A nanobody against an MmcQ-like protein, round by round

A glutamate on one of the target's helices marks this site, part of a surface where acidic side chains lie among leucines, with arginines nearby. The target is an MmcQ-like protein from an unclassified Cellulomonas, possibly just one domain of it, and the binder is a nanobody. Every structure here comes from a model, and effects on binding are predicted from those modelled interfaces, not measured.

The target sequence: MPGSAGTLSGVLDSVMGVTEDVDPAARRAHLHAVAMGLEWAELTHPFDATTAVYKVAGRMFALVGASAPYRLNVKVDPEDGAALRREFPTLLPGWHMDHRHWLTARLDDDEVPDQLLEELLVDSYRTVHANLSRRTRGLLAAGLWRPEPARVRRPREPRQPGGTTRR

The starting binder: QVQLVESGGGLVQAGGTLKLSCAASGSTSNILRMAWYRQAPGKQRELVASILRSGYAIYADSVKGRFTISKDNAENTLYLRMNSLKPEDTAVYYCKAVKAEPDGGEDYWGQGTQVTVSS

The predicted pose of the binder on its target:
């Protein structure tokens, strides 16, 4: 539907309106780019091949689900989260996470601005990074942080791809 | 340890404007976020506005469009500009700072500044 279409730039507005209204996959791609632009951010897939878990020094700051509508999960101050949920009732407390400190946004949600999703992602990263020990932050800054071998060597599933690995 | 000192409160007529300030001092390096809260007599303390580390402002419904939160990072000072004040805005206004867990896990609160809006 060309909701507010009707201007002389209507073709561009119509296309941008359809594209900008809600495109969950485009939102997911944009948030991925934002996350990977954050210093020391790492993308991991600890649960399956497509659920994106973004970490700094091994600590999750965001998770984006594998299936549309692609739920974004970020760490948030509980009182900010409560205020945001009152402003945007479609936002939810963290799914399978501490309900007070995590917030979940569906990426098909047309009431939540793209700018807010981006800011929440960046704020979550800063919160998680600031909560790292001074030693870990120092190792990151010096380029010396490494995941522990046991954590990095989480067992590969025995059903390696003779074609049938399940996640 | 963080100390927060609010100022700028006072008595004002309905429709008036006030600007609150909150100066943060002490160990301020790991402050993640700052906020304004208020408490009217006989009521629970409530969030007025919060500012995310990235600068995004969050407002309670009752003040949105009338109040503006801002922060001067160089001065470690939080502001609340309050326009179109109503008698319902009468409260003690508190500054809150949330600090990163490794340097301290608790919220820090100022002593409050009284705002009284007469009709």
């Amino acid at each position: 539907m060309p909701g507010s279409a009707g201007t002389l730039s209507g073709v561009l507005d119509s296309v941008m309106g359809v594209t900008e209204d809600v495109d969950p996959a485009a939102r997911r791609a944009h948030l991925h780019a934002v996350a990977m632009g954050l210093e020391w951010a790492e993308l991991t897939h600890p649960f399956d091949a497509t659920t994106a878990v973004y970490k700094v020094a091994g600590r999750m700051f965001a998770l984006v689900g594998a299936s549309a509508p692609y739920r974004l999960n970020v760490k948030v101050d509980p009182e900010d989260g409560a205020a945001l949920r009152r402003e945007f009732p479609t936002l939810l407390p963290g799914w399978h996470m501490d309900h007070r400190h995590w917030l979940t946004a569906r990426l098909d949600d047309d009431e939540v601005p793209d700018q807010l999703l981006e800011e929440l992602l960046v704020d979550s990263y800063r919160t998680v990074h600031a909560n790292l020990s001074r030693r870990t932050r120092g190792l990151l800054a010096a380029g010396l942080w490494r995941p522990e071998p046991a954590r990095v060597r989480r067992p590969r599933e025995p059903r390696q791809p003779g074609g049938t690995t399940r996640r | 340890q963080v100390q927060l000192v609010e100022s700028g409160g006072g008595l004002v007529q309905a429709g008036g404007t006030l600007k609150l300030s909150c100066a943060a001092s002490g160990s301020t390096s790991n402050i993640l976020r700052m906020a304004w809260y208020r408490q009217a007599p006989g009521k629970q303390r409530e969030l007025v506005a919060s500012i995310l580390r990235s600068g995004y402002a969050i407002y309670a419904d009752s003040v949105k469009g009338r109040f503006t939160i801002s922060k001067d990072n160089a001065e470690n000072t939080l502001y609340l500009r309050m326009n179109s004040l109503k008698p319902e805005d009468t409260a003690v206004y508190y500054c809150k700072a949330v600090k990163a867990e490794p340097d301290g896990g608790e919220d820090y609160w100022g002593q409050g500044t009284q705002v009284t809006v007469s009709s």

Residues are numbered sequentially along each chain, not by an antibody scheme. The glutamate is the target's Glu119, which initially meets the binder's Ser54 and Tyr56. Each round alters the best design so far and is compared with it.

What does Arg33Ser do in the binder's CDR1, where the arginine rests against the target's Asp77? It brings a large predicted loss. The model finds no reliable placement for the variant. Serine probably lacks the reach and positive charge that suit this acidic patch.

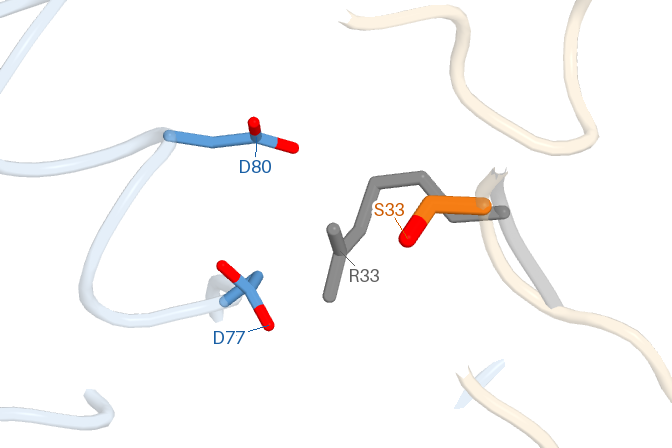
Arg33Ser, overlaid on the earlier pose by the target's Asp77 and Asp80, with the old side chain gray, the new one orange and target residues blue. Each close-up shows one of several predicted models, with close polar atoms joined by dashes; the discussion ignores those that don't recur across predictions.

How does Tyr56Phe fare in CDR2, where the tyrosine lies against the target's Leu116 and Glu119? The predicted loss is large, and the binding pose becomes uncertain. Only a hydroxyl is removed, so that group may matter, although the starting contacts do not show why.

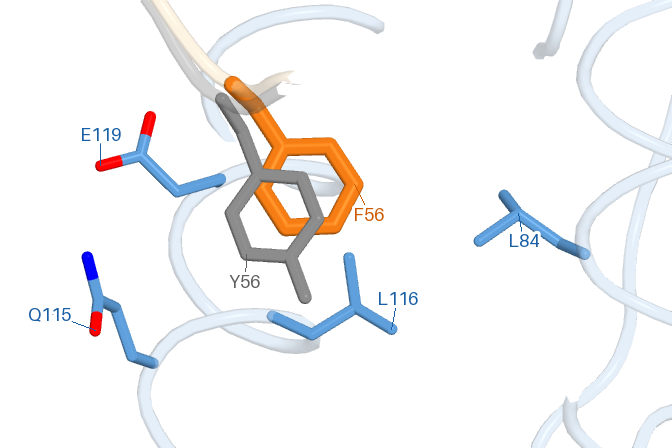
Tyr56Phe, overlaid on the earlier pose near the target's Leu84, Gln115, Leu116 and Glu119.

What about Asp103Asn, at a CDR3 position with no lasting hold on the target? The result is a predicted loss, with no dependable pose. The aspartate's charge may help near the target's Arg134, but the contacts do not establish that.

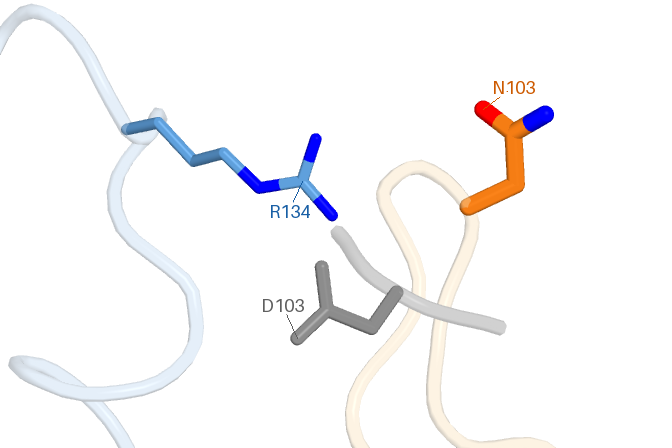
Asp103Asn, overlaid on the earlier pose near the target's Arg134.

What happens when Arg33Ile replaces the binder arginine that touches the target's Asp77? A large predicted loss follows, again without a trustworthy pose. Neither a small polar residue nor a hydrophobic one substitutes, which suggests a need for a long, positive side chain.

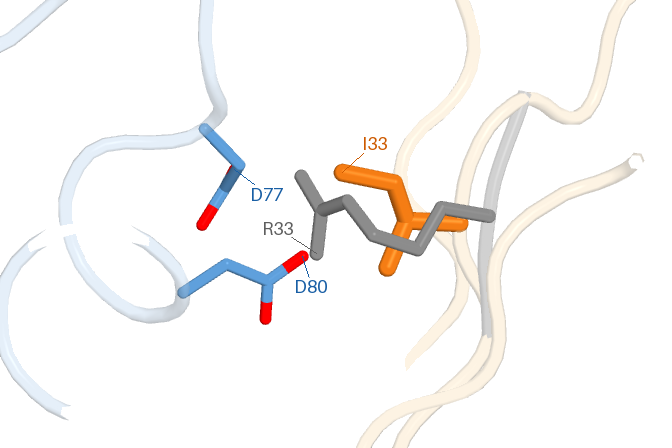
Arg33Ile, overlaid on the earlier pose beside the target's Asp77 and Asp80.

How does Leu52Asp play out in CDR2, where the leucine only grazes the target's Asp80, Leu120 and Asp123? It gives a large predicted loss, and the model cannot place the binder with confidence. A negative charge between two target aspartates is likely to be repelled.

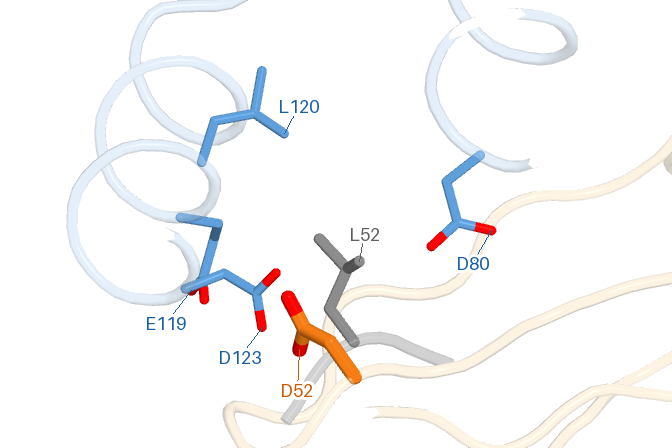
Leu52Asp, overlaid on the earlier pose among the target's Asp80, Glu119, Leu120 and Asp123.

What comes of Gly105Val in CDR3, where the glycine makes no consistent target contact? The predicted gain is large, and this becomes the best design so far. Valine settles against the target's Ala130 and Asn131. The binder's Pro102 gains a backbone hydrogen bond to the target's Arg137, while its Ala100 leaves Ala130. The valine probably covers unused helix surface and may also steady the loop.

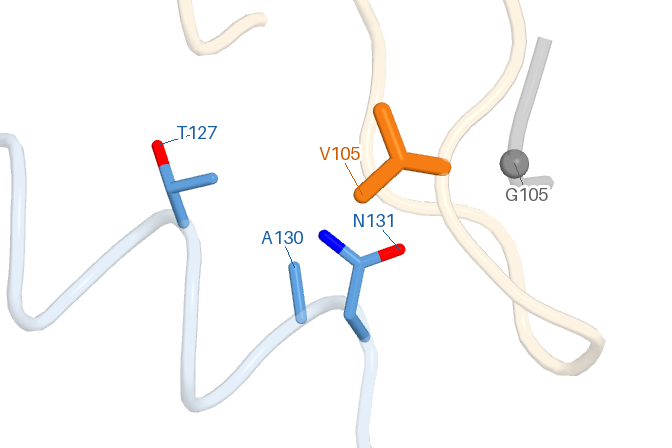
Gly105Val near the target's Thr127, Ala130 and Asn131, with the old binder overlaid on the new pose.

With Val105 in place, what does Leu32Ile do in CDR1, where the leucine now just brushes the target's Arg126 and Ala130? It produces a large predicted loss. The binder shifts, and isoleucine makes only glancing contact with the target's Arg126 and Thr127. Branching nearer the backbone may fit poorly with the present neighbors.

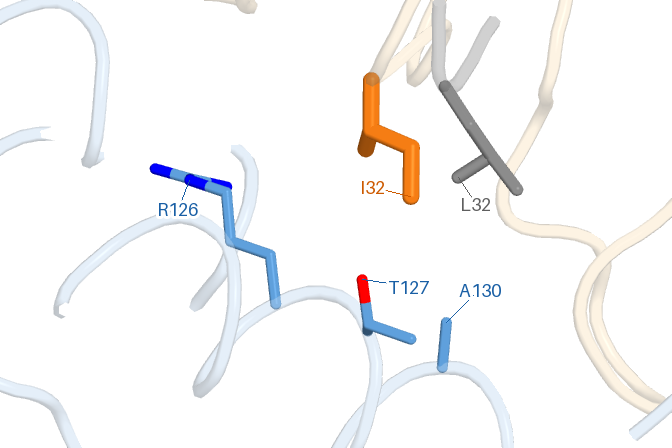
Leu32Ile beside the target's Arg126, Thr127 and Ala130.

What if Leu32Ile comes with Pro102Asp, replacing both that lightly touching leucine and the CDR3 proline whose backbone bonds to the target's Arg137? Together they give a large predicted loss. Ile32 skims the target's Arg126 and Ala130. Asp102 keeps the Arg137 bond, leans on the target's Arg134 and forms a hydrogen bond with it, backbone to backbone. These added contacts do not explain the outcome.

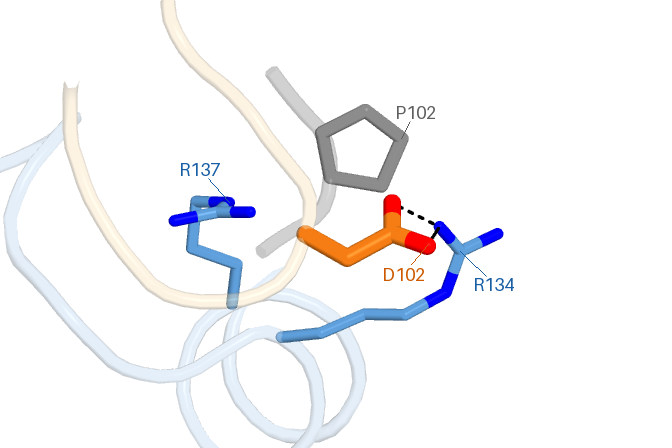
Pro102Asp with the target's Arg134 and Arg137.

And Pro102Asp alone, at the proline bonded to the target's Arg137? This is a predicted loss. Aspartate retains the backbone bond and both touches and forms a salt bridge with the target's Arg134. Proline's rigidity may be worth more to the loop than an exposed charge pair.

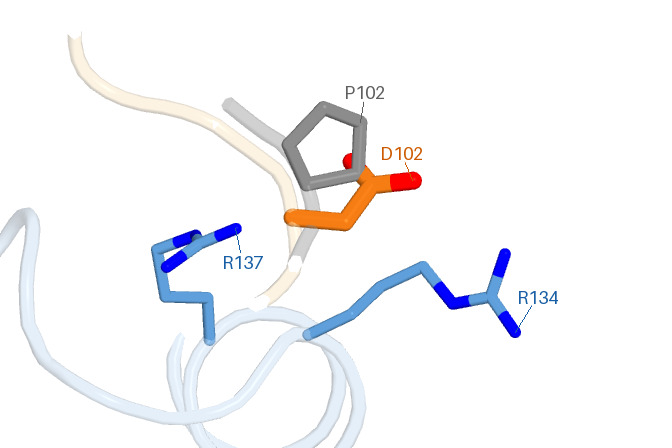
Pro102Asp near the target's Arg134 and Arg137, with the old binder overlaid on the new pose.

How does Leu32Ile fare alongside Arg53His? The leucine has slight contact with the target's Arg126 and Ala130, while the CDR2 arginine presses against Arg126, one positive charge beside another. The pair yields a predicted gain and is carried forward. Ile32 sits against Ala130, and His53 stays on Arg126 while adding a backbone hydrogen bond to the target's Asp123. The binder's Leu52 now meets Asp123, and its Tyr56 gains packing and a backbone bond with Glu119. A hydrogen bond from the binder's Ser54 to Glu119 and a salt bridge from its Asp103 to Arg134 disappear. Since Leu32Ile alone does badly, histidine seems to make the difference, perhaps by easing repulsion, though it is never tried without Ile32.

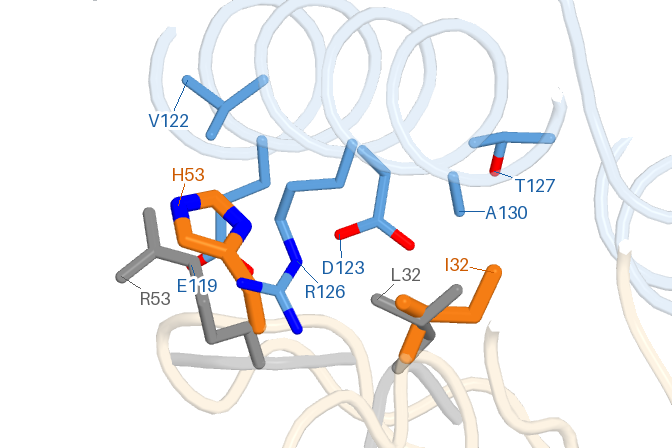
Arg53His and Leu32Ile along the target's Glu119, Asp123, Arg126, Thr127 and Ala130.

What is the effect of Ile58Val in CDR2, where isoleucine lies across the target's Asp80 and Leu84? The model returns a large predicted loss. Valine reaches only Leu84, and the binder's Tyr56 loses its backbone bond to Glu119. One carbon fewer apparently loosens the fit of the loop.

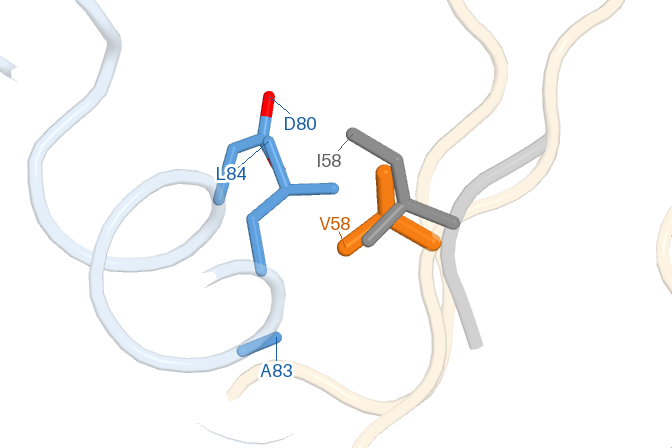
Ile58Val by the target's Asp80, Ala83 and Leu84.

What does Val105Leu do where the binder's valine covers the target's Ala130 and Asn131? Predicted binding is essentially unchanged, so valine stays. Leucine keeps both contacts and adds a backbone hydrogen bond to Asn131. This spot seems to accept either hydrophobic side chain.

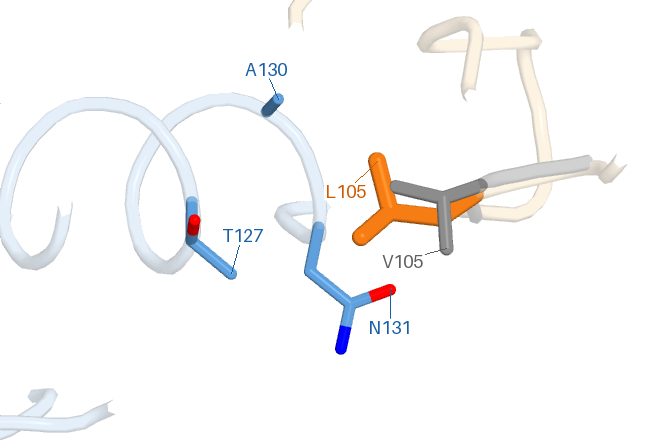
Val105Leu beside the target's Thr127, Ala130 and Asn131.

How about Tyr56Ser, now that the binder's tyrosine touches the target's Gln115, Leu116 and Glu119 and bonds to Glu119 through the backbone? It causes a large predicted loss, and no convincing pose emerges. Serine offers a hydroxyl without the ring and phenylalanine the ring without a hydroxyl, so both parts appear to count.

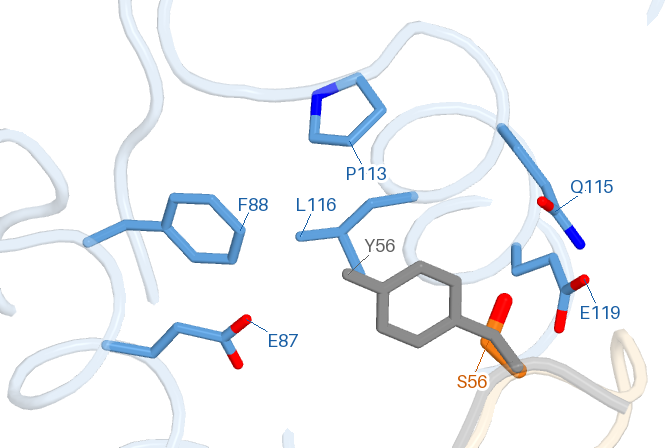
Tyr56Ser, overlaid on the earlier pose near the target's Phe88, Gln115, Leu116 and Glu119.

What follows from Ile58Leu, at the binder isoleucine spanning the target's Asp80 and Leu84? Here the predicted loss is large, and the binder's placement is uncertain. Leucine has the same size but branches differently, so with the valine result this points to a need for isoleucine's particular shape.

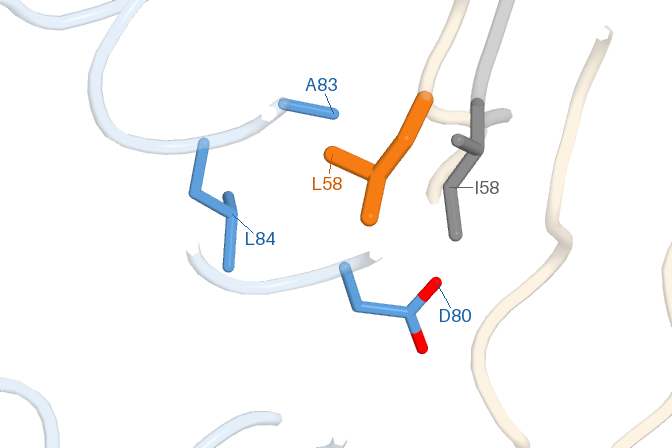
Ile58Leu near the target's Asp80, Ala83 and Leu84.

Where does Tyr56His lead, replacing the binder ring that lies along the target's Gln115, Leu116 and Glu119 with a backbone bond to Glu119? It leads to a large predicted loss. Histidine touches only Leu116, and the binder's Ser54 also loses a backbone bond to Glu119. The smaller ring probably cannot span the same surface.

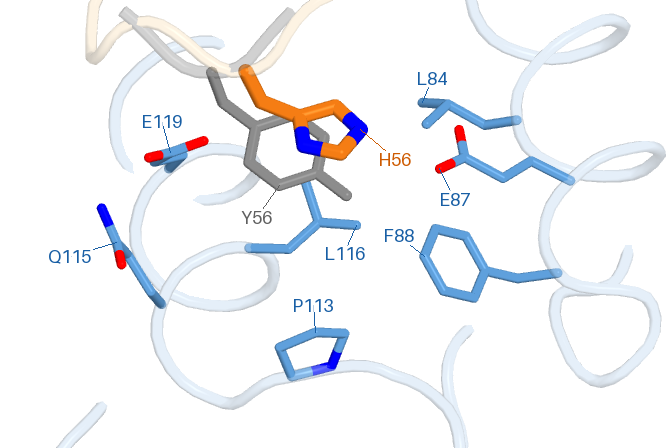
Tyr56His among the target's Phe88, Gln115, Leu116 and Glu119.

What does Ser54Gly do in CDR2, where serine rests on the target's Glu119 and bonds to it through the backbone? A predicted gain makes this the best design so far. Glycine keeps that bond and the binder's Gly55 adds another, although Tyr56 no longer packs against Glu119. Glycine's flexibility likely lets the turn present more of its backbone to the glutamate.

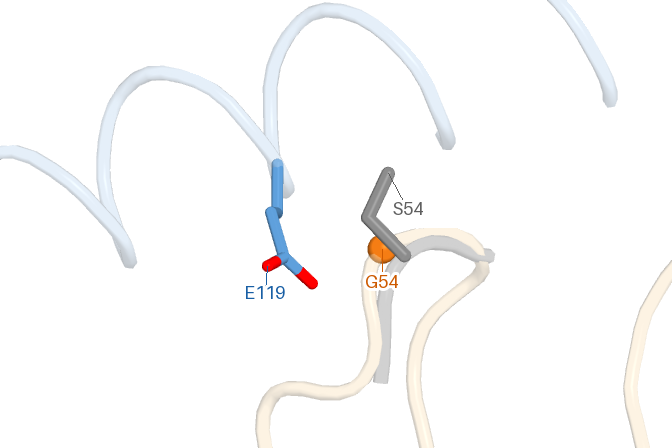
Ser54Gly beside the target's Glu119.

How do Leu52Tyr and Tyr56Gly behave together in CDR2? The leucine contacts the target's Glu119, Leu120 and Asp123, while the tyrosine contacts Gln115 and Leu116 and makes a backbone bond to Glu119. The outcome is a large predicted loss. Tyr52 keeps the leucine's contacts and adds a hydrogen bond to the target's Asp80, while Gly56 retains only the backbone bond. The pose moves, the binder's Ile32 leaves Ala130, and its Arg33 loses both Asp77 and a salt bridge to Asp80. Crowding at 52 or the missing ring at 56 could be responsible.

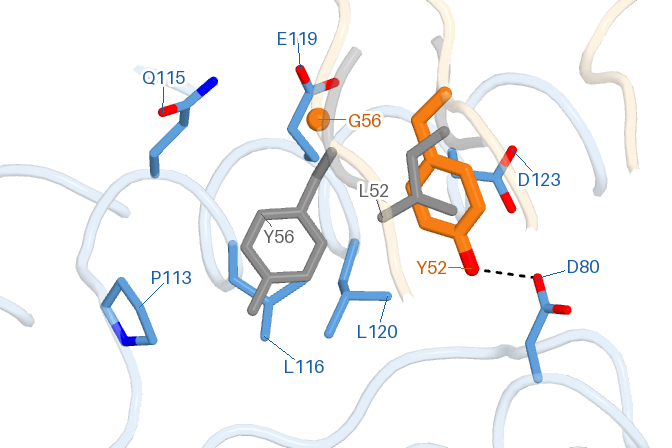
Leu52Tyr and Tyr56Gly near the target's Asp80, Gln115, Leu116, Glu119, Leu120 and Asp123.

What about Gly55Asn with Tyr56Asp, where both binder residues make backbone bonds to the target's Glu119 and the tyrosine also touches Gln115 and Leu116? This combination gives a large predicted loss and no reliable pose. Asparagine may strain the turn, and aspartate trades the ring for a negative charge near the glutamate, but their effects cannot be separated.

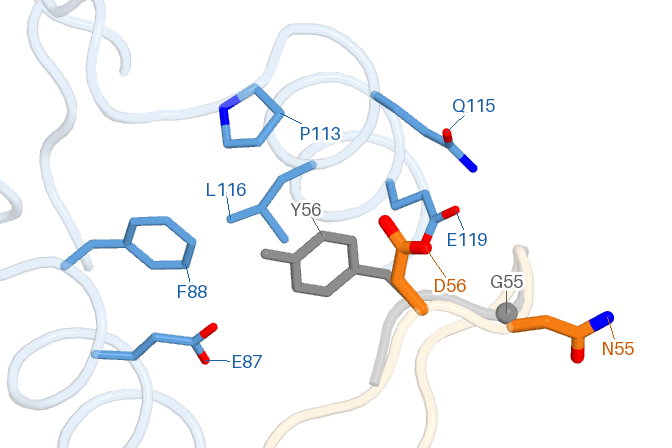
Tyr56Asp and Gly55Asn, overlaid on the earlier pose near the target's Gln115, Leu116 and Glu119.

Which design is best overall? It carries Leu32Ile, Arg53His, Ser54Gly and Gly105Val, with a confidently modelled interface and a large predicted gain over the start.

Its sequence: QVQLVESGGGLVQAGGTLKLSCAASGSTSNIIRMAWYRQAPGKQRELVASILHGGYAIYADSVKGRFTISKDNAENTLYLRMNSLKPEDTAVYYCKAVKAEPDGVEDYWGQGTQVTVSS

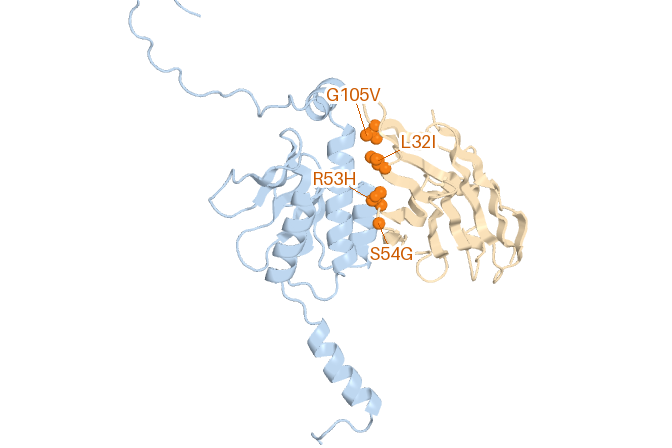
The whole final complex, with the target pale blue, the binder pale orange and side chains that differ from the start as orange spheres.

So what does this target want from a binder? The predictions favor a CDR2 turn whose backbone bonds to the target's Glu119, with glycines at 54 and 55 and tyrosine at 56, its ring against the target's Gln115 and Leu116. They favor leucine at 52 against the target's Leu120, isoleucine at 58 over its Asp80 and Leu84, and arginine at 33 pairing with its Asp77 and Asp80. Near the target's Arg126, histidine at 53 works together with isoleucine at 32. In CDR3, they favor valine or leucine at 105 on the target's Ala130 and Asn131, with Pro102 and Asp103 facing its Arg137 and Arg134. The binder's Tyr37, Ser50 and Lys64, never varied, add polar contacts to the target's Glu79, Asp80 and Glu87, respectively.

The predictions argue against aspartate at 52 or 102, removing the charge at 33 or 103, isoleucine at 32 while 53 is arginine, and even close substitutes at 56 and 58.